# Tuning a minibinder against glutamyl-tRNA amidotransferase

The surface this binder covers is mostly helical, with exposed phenylalanines set among serines and charged side chains. It belongs to a glutamyl-tRNA amidotransferase, possibly just one domain of it, from an unclassified Candidatus Omnitrophota bacterium. The binder has 80 residues and meets it with three helices.

Target sequence: MMLEEKILNDYKNAMKDKDTLKSSTLSFLRAELMNLAIEKRKKVLEDIDVIIVIKKQIKQHQDSIEQFAKGNRQDLADKEARELRILKSYLPTELPAEEIKKIIEEAITVTGAAGPKDMGRVMKEANAQIAGRADGKLVSDLVKERLSKSAS

Starting binder: SKIKLIIRFYDDVKAKTGDADLARIAMKVYRTAVTQGMTLERAKAQLREVAKAGGFNSPEDQRKVRDAIEILEKYFEYIQ

The two are predicted to dock like this:
Amino acid sequence: MMLEEKILNDYKNAMKDKDTLKSSTLSFLRAELMNLAIEKRKKVLEDIDVIIVIKKQIKQHQDSIEQFAKGNRQDLADKEARELRILKSYLPTELPAEEIKKIIEEAITVTGAAGPKDMGRVMKEANAQIAGRADGKLVSDLVKERLSKSAS
Amino acid sequence: SKIKLIIRFYDDVKAKTGDADLARIAMKVYRTAVTQGMTLERAKAQLREVAKAGGFNSPEDQRKVRDAIEILEKYFEYIQ
């Protein structure tokens, strides 16, 4: 089942169950997914597109939690944290660091990378295999670190 | 500051409607309007849509939604 379809089904079930927190959280998410689909001129979003939007909304919730805590409103921060947990439940299990490193080694082999100037080719290959199961900055840091050690 | 204004909006909606879940829904709409820019009519439409999705569909819920929209209208003046 595609991730967009799972989100739609969970939204419908949250409505039926009168789970207001979940249905409103998913309604905001679905609204942004619909806007992205129009922007990309797609009838159905790929899972990677959906994951990107979910990660964007997670970042927005993390920012709100910090702001509400600074505003001495931990009650609102706690509500934001509950919505954040709902959004995180749709992310794939992140790859452990050893699996990410293995993918990076394979990407270096396939691309024939020898050093830092090959960063773009390695990143393109590695990200295709990772498919959103790792933080982009973590991947780029690991590739950069590995290419600086190119004695292997 | 923007965060104090957003918090006041939430508190006013909660006080008027007696409904913390609706107040939070309305607050998310207002926060978007404050931070990203949105017409009043678009904000009102979004509040109605998300409230409907959140299960606020009984006659009593519809009155709460109207009250939340009235407060949204008043608070929109602080954006302009």

All structures and binding effects here come from prediction, not measurement. Each mutant is made from the best design so far and compared with it, and mutations are always in the binder.

## 1. V50P

Val50, in helix 3, rests against the target's Ser24 and Phe28. Does V50P improve predicted binding?

No, it stays about the same. Pro50 sits against the target's Ser27 instead, and the binder's Arg24 picks up the target's Leu21. Proline can strain a helix, but it is small and nonpolar like valine, which may be enough here. Valine stays.

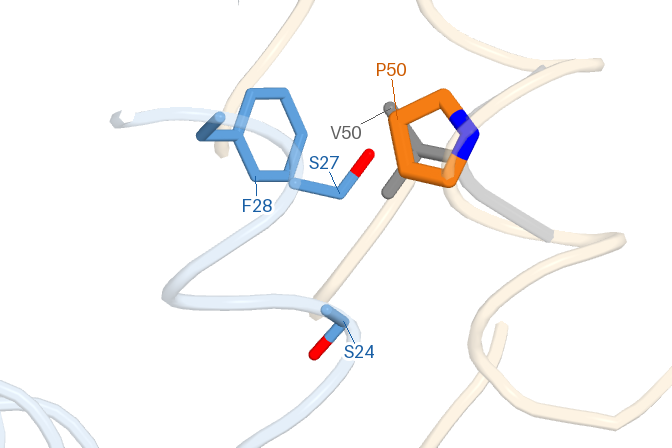
V50P beside the target's Ser24, Ser27 and Phe28, with the old side chain in gray, the new one in orange and target residues in blue. The close-ups each come from a single predicted structure, whose polar contacts are dashed; a bond that most other predictions lack is treated as absent in the text.

## 2. D11W and A53L

Asp11, in helix 1, forms a salt bridge with the target's Arg73. Ala53, in helix 3, touches the target's Tyr11 and makes a backbone hydrogen bond to its Ser23. Are D11W and A53L together harmful or helpful?

Very harmful, the prediction says, and both are dropped. The binder no longer docks in any reliable position. Losing the salt bridge or crowding the interface could be responsible, but the two mutations cannot be separated.

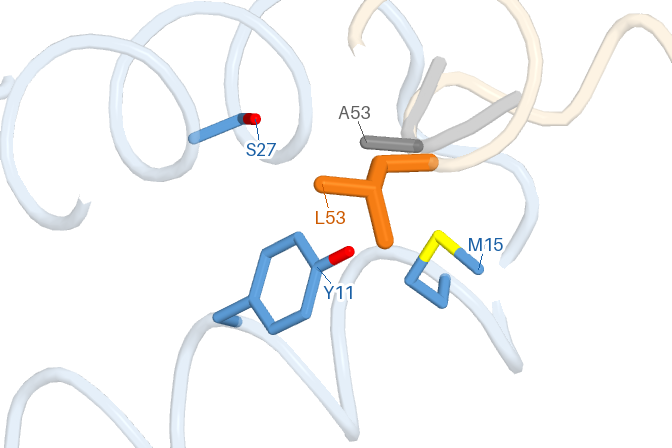
A53L, laid onto the earlier design's pose, with the target's Tyr11, Met15 and Ser27.

## 3. R24A

Arg24, in helix 2, lies along the target's Lys79 and pairs with its Glu83. What should we expect R24A to do to binding?

Probably nothing, so it is not kept. Ala24 still touches Lys79, and the binder's Asp21 gains a salt bridge to that lysine, while contacts shift around the binder's Lys28 and Ala53. The new charge pair may make up for the lost one.

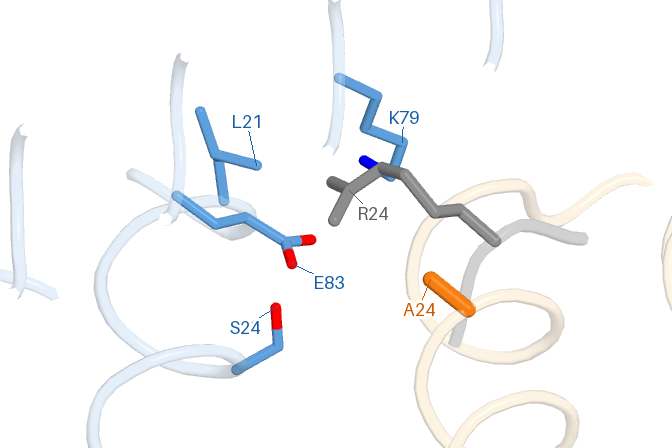
R24A with the target's Leu21, Ser24, Lys79 and Glu83.

## 4. D21Q

Asp21, in helix 2, only brushes the target's Thr20 and Lys79. True or false: D21Q weakens predicted binding.

False; it holds about level, and aspartate stays. Gln21 hydrogen-bonds to the target's Ser24 and Thr20 backbone. Such bonds may gain little, since they replace bonds to water.

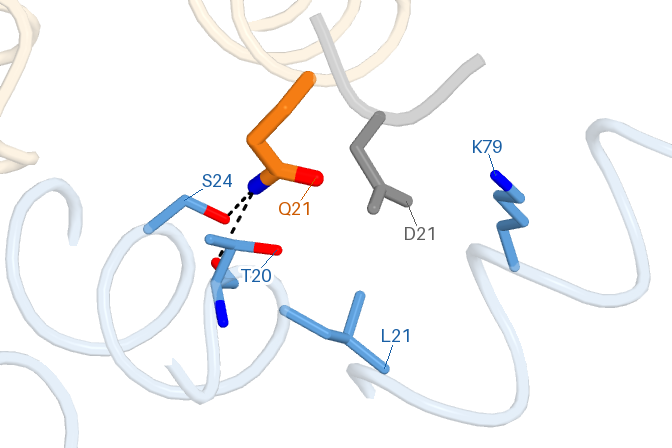
D21Q with the target's Thr20, Leu21, Ser24 and Lys79.

## 5. I7M and A53V

Ile7, in helix 1, leans on the target's Phe68 and Arg73, while Ala53 meets its Tyr11 and Ser23. Do I7M and A53V make a better predicted binder?

No, about the same, and neither is kept. Met7 adds the target's Leu76 to its contacts. Val53 makes a backbone hydrogen bond to the target's Tyr11 and touches its Ser27, Arg30 and Met34. The binder seems to accommodate the pair by shifting.

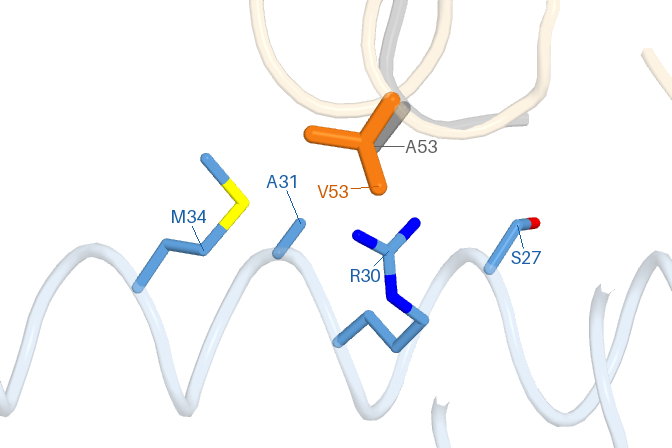
A53V, with the old binder laid onto the new pose, near the target's Ser27, Arg30, Ala31 and Met34.

## 6. Q36L

Gln36, in helix 2, grazes the target's Gln60. Does Q36L help or harm the modelled complex?

Neither, so it is set aside. Leu36 only skims the target's Lys56 and Gln60, probably burying too little surface to matter. Elsewhere, the binder's Arg24 gains a salt bridge to the target's Glu80, and its Ala53 loses the bond to the target's Ser23.

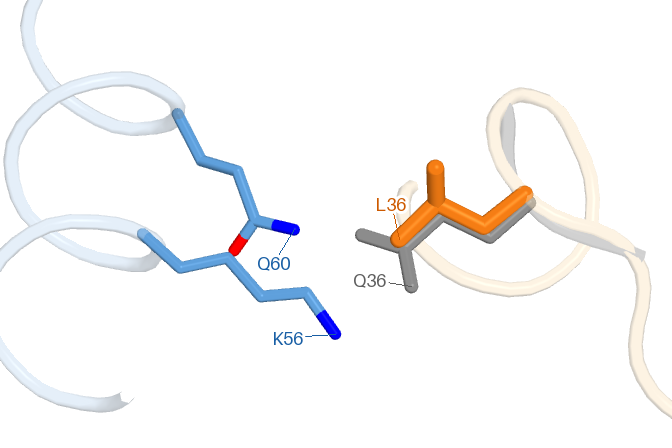
Q36L, with the old binder laid onto the new pose, near the target's Lys56 and Gln60.

## 7. Q36P

Q36P replaces the same glutamine, with its light touch on the target's Gln60. What effect would you expect on binding?

Probably none, and glutamine stays. Pro36 makes no lasting target contact, suggesting that the original touch contributes little. The binder's Ala53 switches its backbone bond from the target's Ser23 to Tyr11, and the binder's Lys28 stops nestling against the target's Glu83.

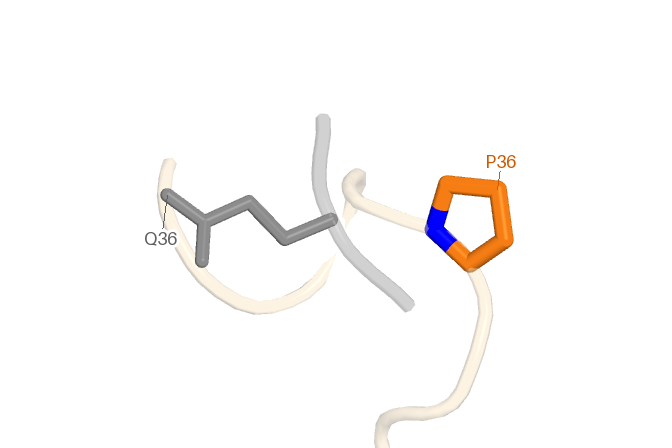
Q36P, with the old binder laid onto the new pose and no target residue close enough to draw.

## 8. G55N

Gly55 sits in the loop after helix 3, with no consistent target contact. True or false: G55N lowers predicted affinity.

False; predicted binding improves, and this becomes the best design so far. Asn55 merely brushes the target's Lys18, too little to explain the gain. Asparagine can adopt some of glycine's unusual backbone angles while being less flexible, so it may steady the loop.

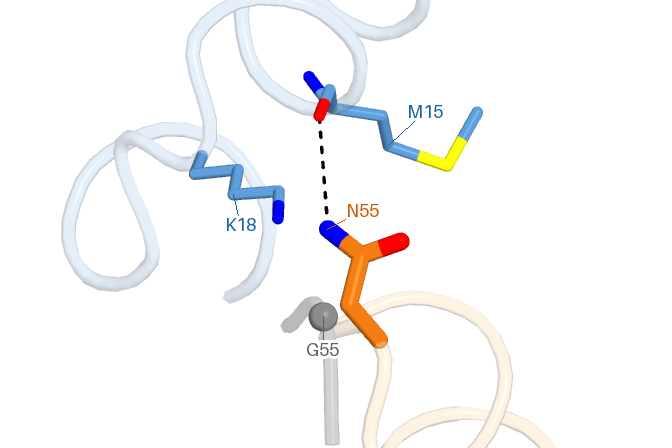
G55N with the target's Met15 and Lys18.

## 9. Q36D

In this new background, Gln36 lightly touches the target's Lys56 and Gln60. Does Q36D raise predicted affinity?

No, it falls, and the mutation is dropped. Asp36 forms a salt bridge with Lys56, and the binder's Asn55 reaches the target's Met15, but the binder's Val29 loses the target's Phe28. Since leucine and proline were tolerated earlier, the charge may be pulling the binder off a more useful contact.

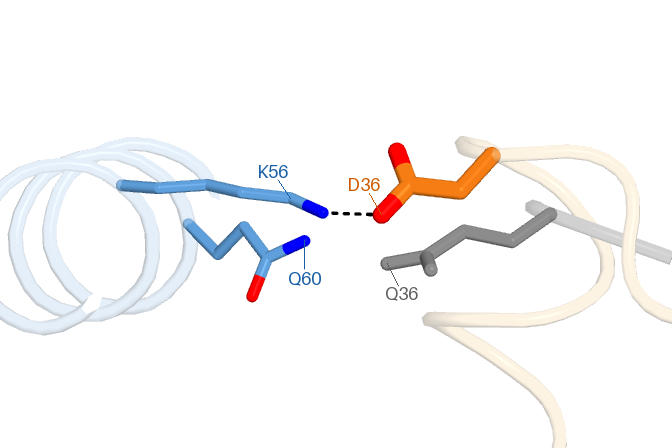
Q36D with the target's Lys56 and Gln60.

## 10. I25T

Ile25, in helix 2, lies against the target's Ser24. Is I25T harmful or helpful?

Harmful in the model, so isoleucine stays. Thr25 has no persistent contact with the target. Shorter and more polar, it probably fails to fill the space isoleucine occupies.

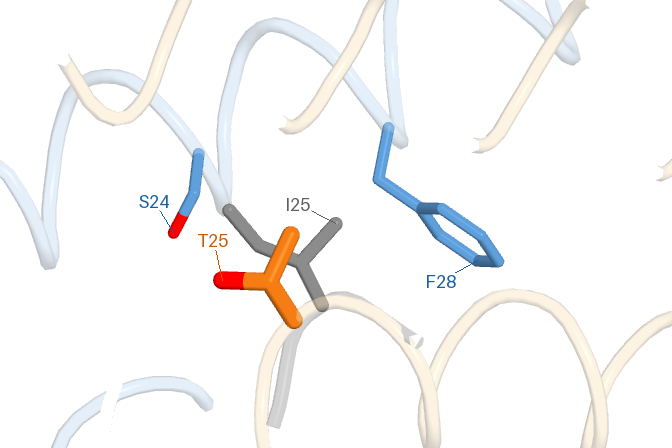
I25T with the target's Ser24 and Phe28.

## 11. R31W

Arg31, in helix 2, hydrogen-bonds to the target's Ser64 and pairs with its Glu80. What might R31W do to binding?

Probably nothing, and arginine is retained. Trp31 lies against the target's Ser64 and Phe68, while the binder's Lys28 takes over the Glu80 salt bridge and bonds to the target's His61. Aromatic packing and a substitute charge partner may cover the loss.

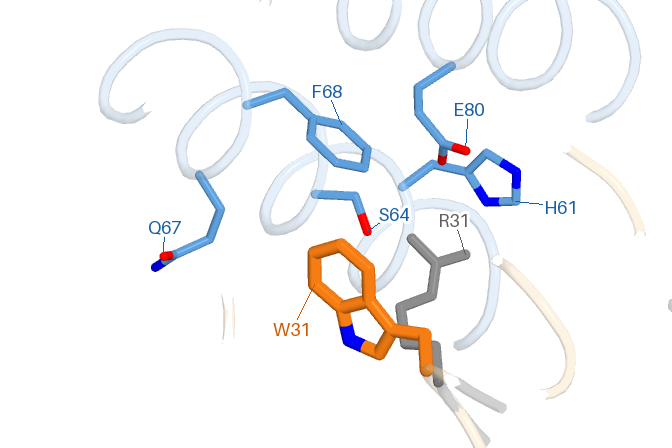
R31W with the target's His61, Ser64, Gln67, Phe68 and Glu80.

## 12. K28D

The binder's Lys28, in helix 2, touches the target's Phe28 and forms a salt bridge with its Glu83. True or false: with K28D, predicted binding is weaker.

True, and the mutant is discarded. Asp28 still touches Phe28 but puts a negative charge near the target's Glu80 and Glu83. Repulsion likely outweighs new contacts from the binder's Ile6 and Arg24 to the target's Phe68 and Leu21, respectively.

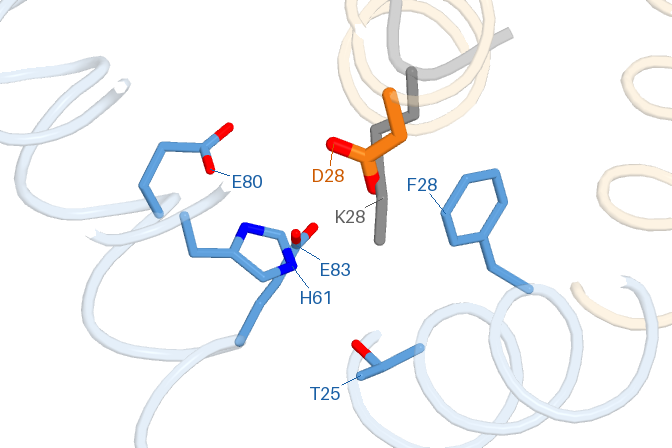
K28D with the target's Thr25, Phe28, His61, Glu80 and Glu83.

## 13. V50T

Val50 rests on the target's Phe28. Does V50T improve predicted binding?

No, it gets worse, so valine stays. Thr50 still touches Phe28, but the binder's Val29 no longer does. Threonine has nearly valine's shape and nonpolar proline was tolerated, so the likely problem is a hydroxyl in a greasy patch.

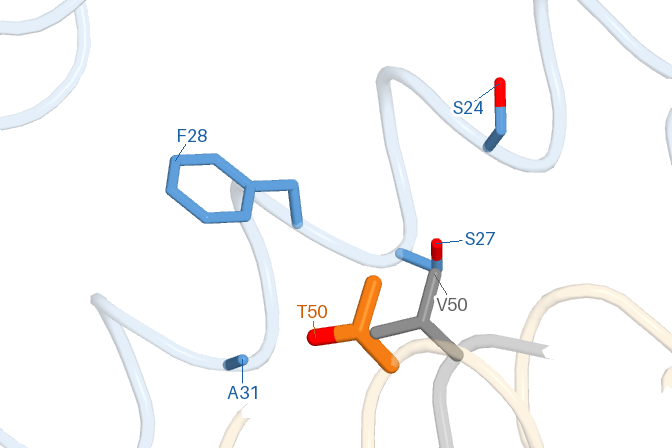
V50T with the target's Ser24, Ser27, Phe28 and Ala31.

## 14. N55H

Asn55 has only glancing contact with the target's Lys18. Does N55H help or harm the complex?

It is predicted to harm it, and is not kept. His55 lies against the target's Met15 and hydrogen-bonds to its backbone, so the contacts do not explain the loss. Perhaps asparagine suits the loop's shape better than either histidine or glycine.

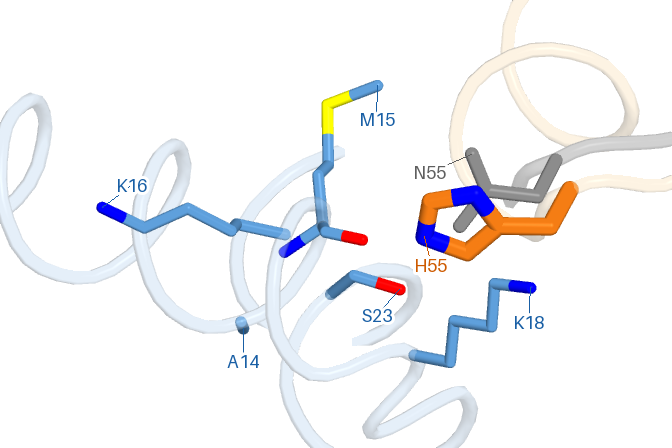
N55H with the target's Ala14, Met15, Lys16, Lys18 and Ser23.

## 15. R24G and T39S

Arg24 now touches the target's Lys79 and pairs with both its Glu80 and Glu83. Thr39, in a binder loop, makes no regular target contact. What would you expect from R24G with T39S?

Probably stronger binding, and the pair joins the best design so far. Gly24 just grazes Lys79, and Ser39 stays clear of the target. The contacts offer no explanation, and neither mutation can take the credit alone. As with R24A, the arginine looks dispensable.

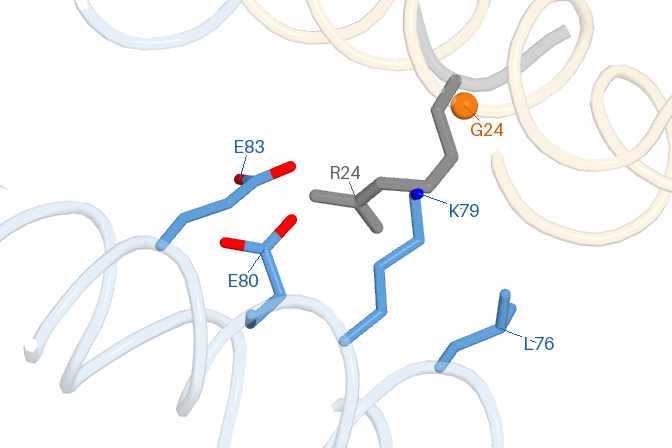
R24G with the target's Leu76, Lys79, Glu80 and Glu83.

## 16. R42Y and E49D

In helix 3, Arg42 skims the target's Asn35 and Glu49 skims its Ser27. True or false: R42Y with E49D weakens predicted binding.

False; it is about as good, and neither is carried forward. Tyr42 remains at the fringe of Asn35, and the shorter Asp49 falls out of contact. Both positions seem peripheral.

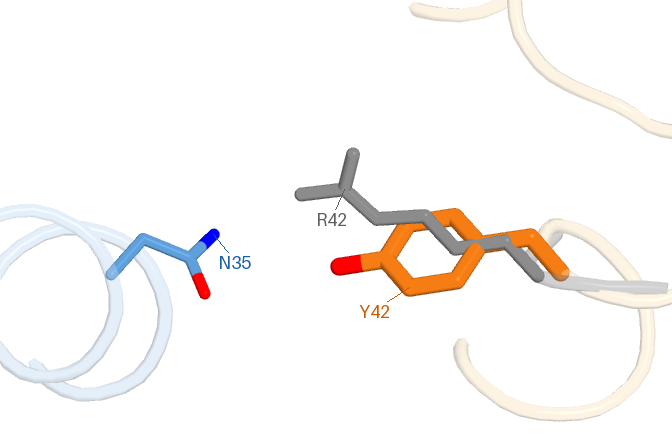
R42Y with the target's Asn35.

## 17. K28Q

The binder's Lys28 now touches the target's Phe28, hydrogen-bonds to its His61 and pairs with its Glu83. Does K28Q improve predicted binding?

Yes, and it is carried forward. Gln28 keeps only the Phe28 contact, and the salt bridge from the binder's Asp21 to the target's Lys79 also disappears. Lost contacts do not explain a gain. A neutral amide may be easier to bury beside the ring than either charged lysine or aspartate.

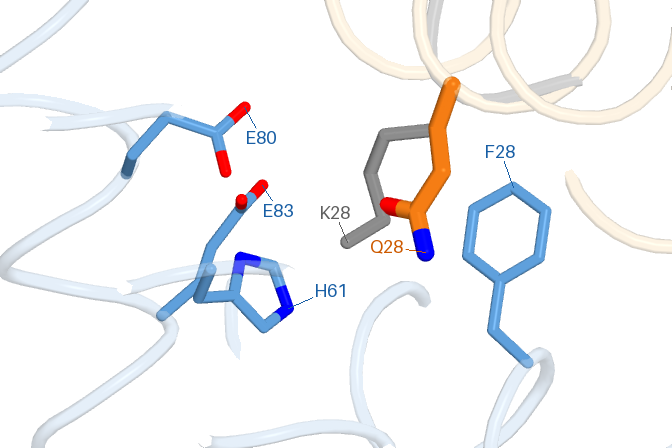
K28Q with the target's Phe28, His61, Glu80 and Glu83.

## 18. R31D

Arg31 still bonds to the target's Ser64 and pairs with its Glu80. Is R31D harmful or helpful?

Very harmful, by prediction, so arginine stays. Asp31 hardly reaches Ser64, and the salt bridge is gone. Unlike tryptophan, it offers no broad surface in return, and its negative charge probably suits the region around Glu80 poorly.

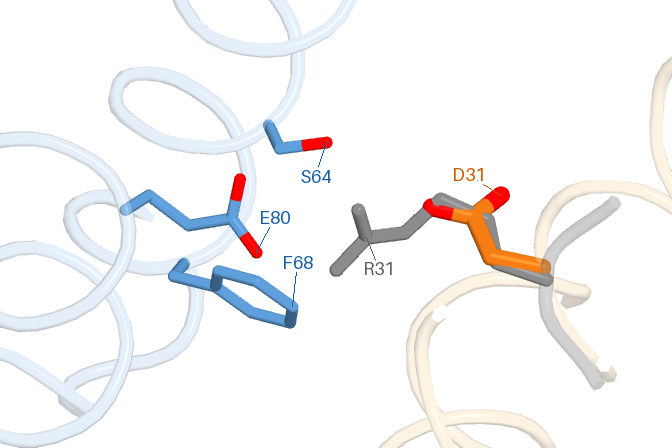
R31D with the target's Ser64, Phe68 and Glu80.

## What this target wants

The best design overall carries R24G, K28Q, T39S and G55N. It is predicted to bind far better than the starting design, with a confidently modelled interface.

Final binder: SKIKLIIRFYDDVKAKTGDADLAGIAMQVYRTAVTQGMSLERAKAQLREVAKAGNFNSPEDQRKVRDAIEILEKYFEYIQ

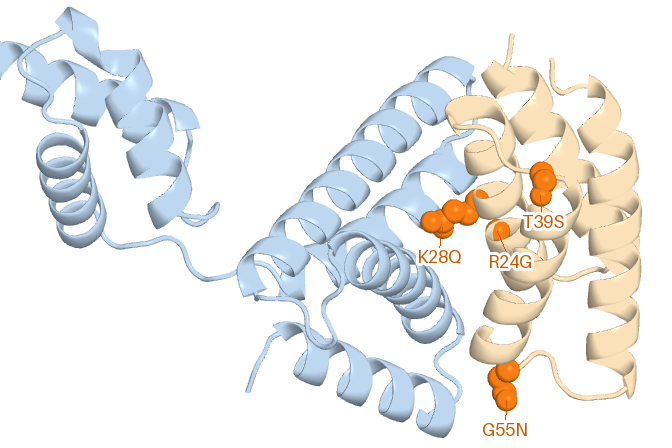
The final complex, with the target in pale blue, the binder in pale orange and side chains that differ from the start as orange spheres.

The modelled interface centers on two aromatic rings. The binder's Ile3, Ile7 and Met27 cover the target's Phe68, with Tyr10 and Met27 against the target's Leu76. The binder's Gln28, Val29, Gln46 and Val50 surround the target's Phe28. Toward the edges, the binder's Asp11 pairs with the target's Arg73, and its Ala53 and Gly54 make backbone hydrogen bonds to the target's Ser23 and Thr20. Several of these positions were never varied alone, so their importance is inferred from the structure.

On the binder, the predictions favor nonpolar side chains at 25 and 50, neutral glutamine at 28 and asparagine at 55. Position 31 does well with a large residue, either arginine reaching the target's Glu80 or tryptophan against its Phe68. Position 24 can be small.

They disfavor aspartate at 28, 31 and 36, threonine at 25 and 50, histidine at 55, and D11W combined with A53L. Extra hydrogen bonds and salt bridges do not reliably improve predicted binding here, so the safer course is to preserve the packing around the two phenylalanines and keep negative charge away from the target's Glu80 and Glu83.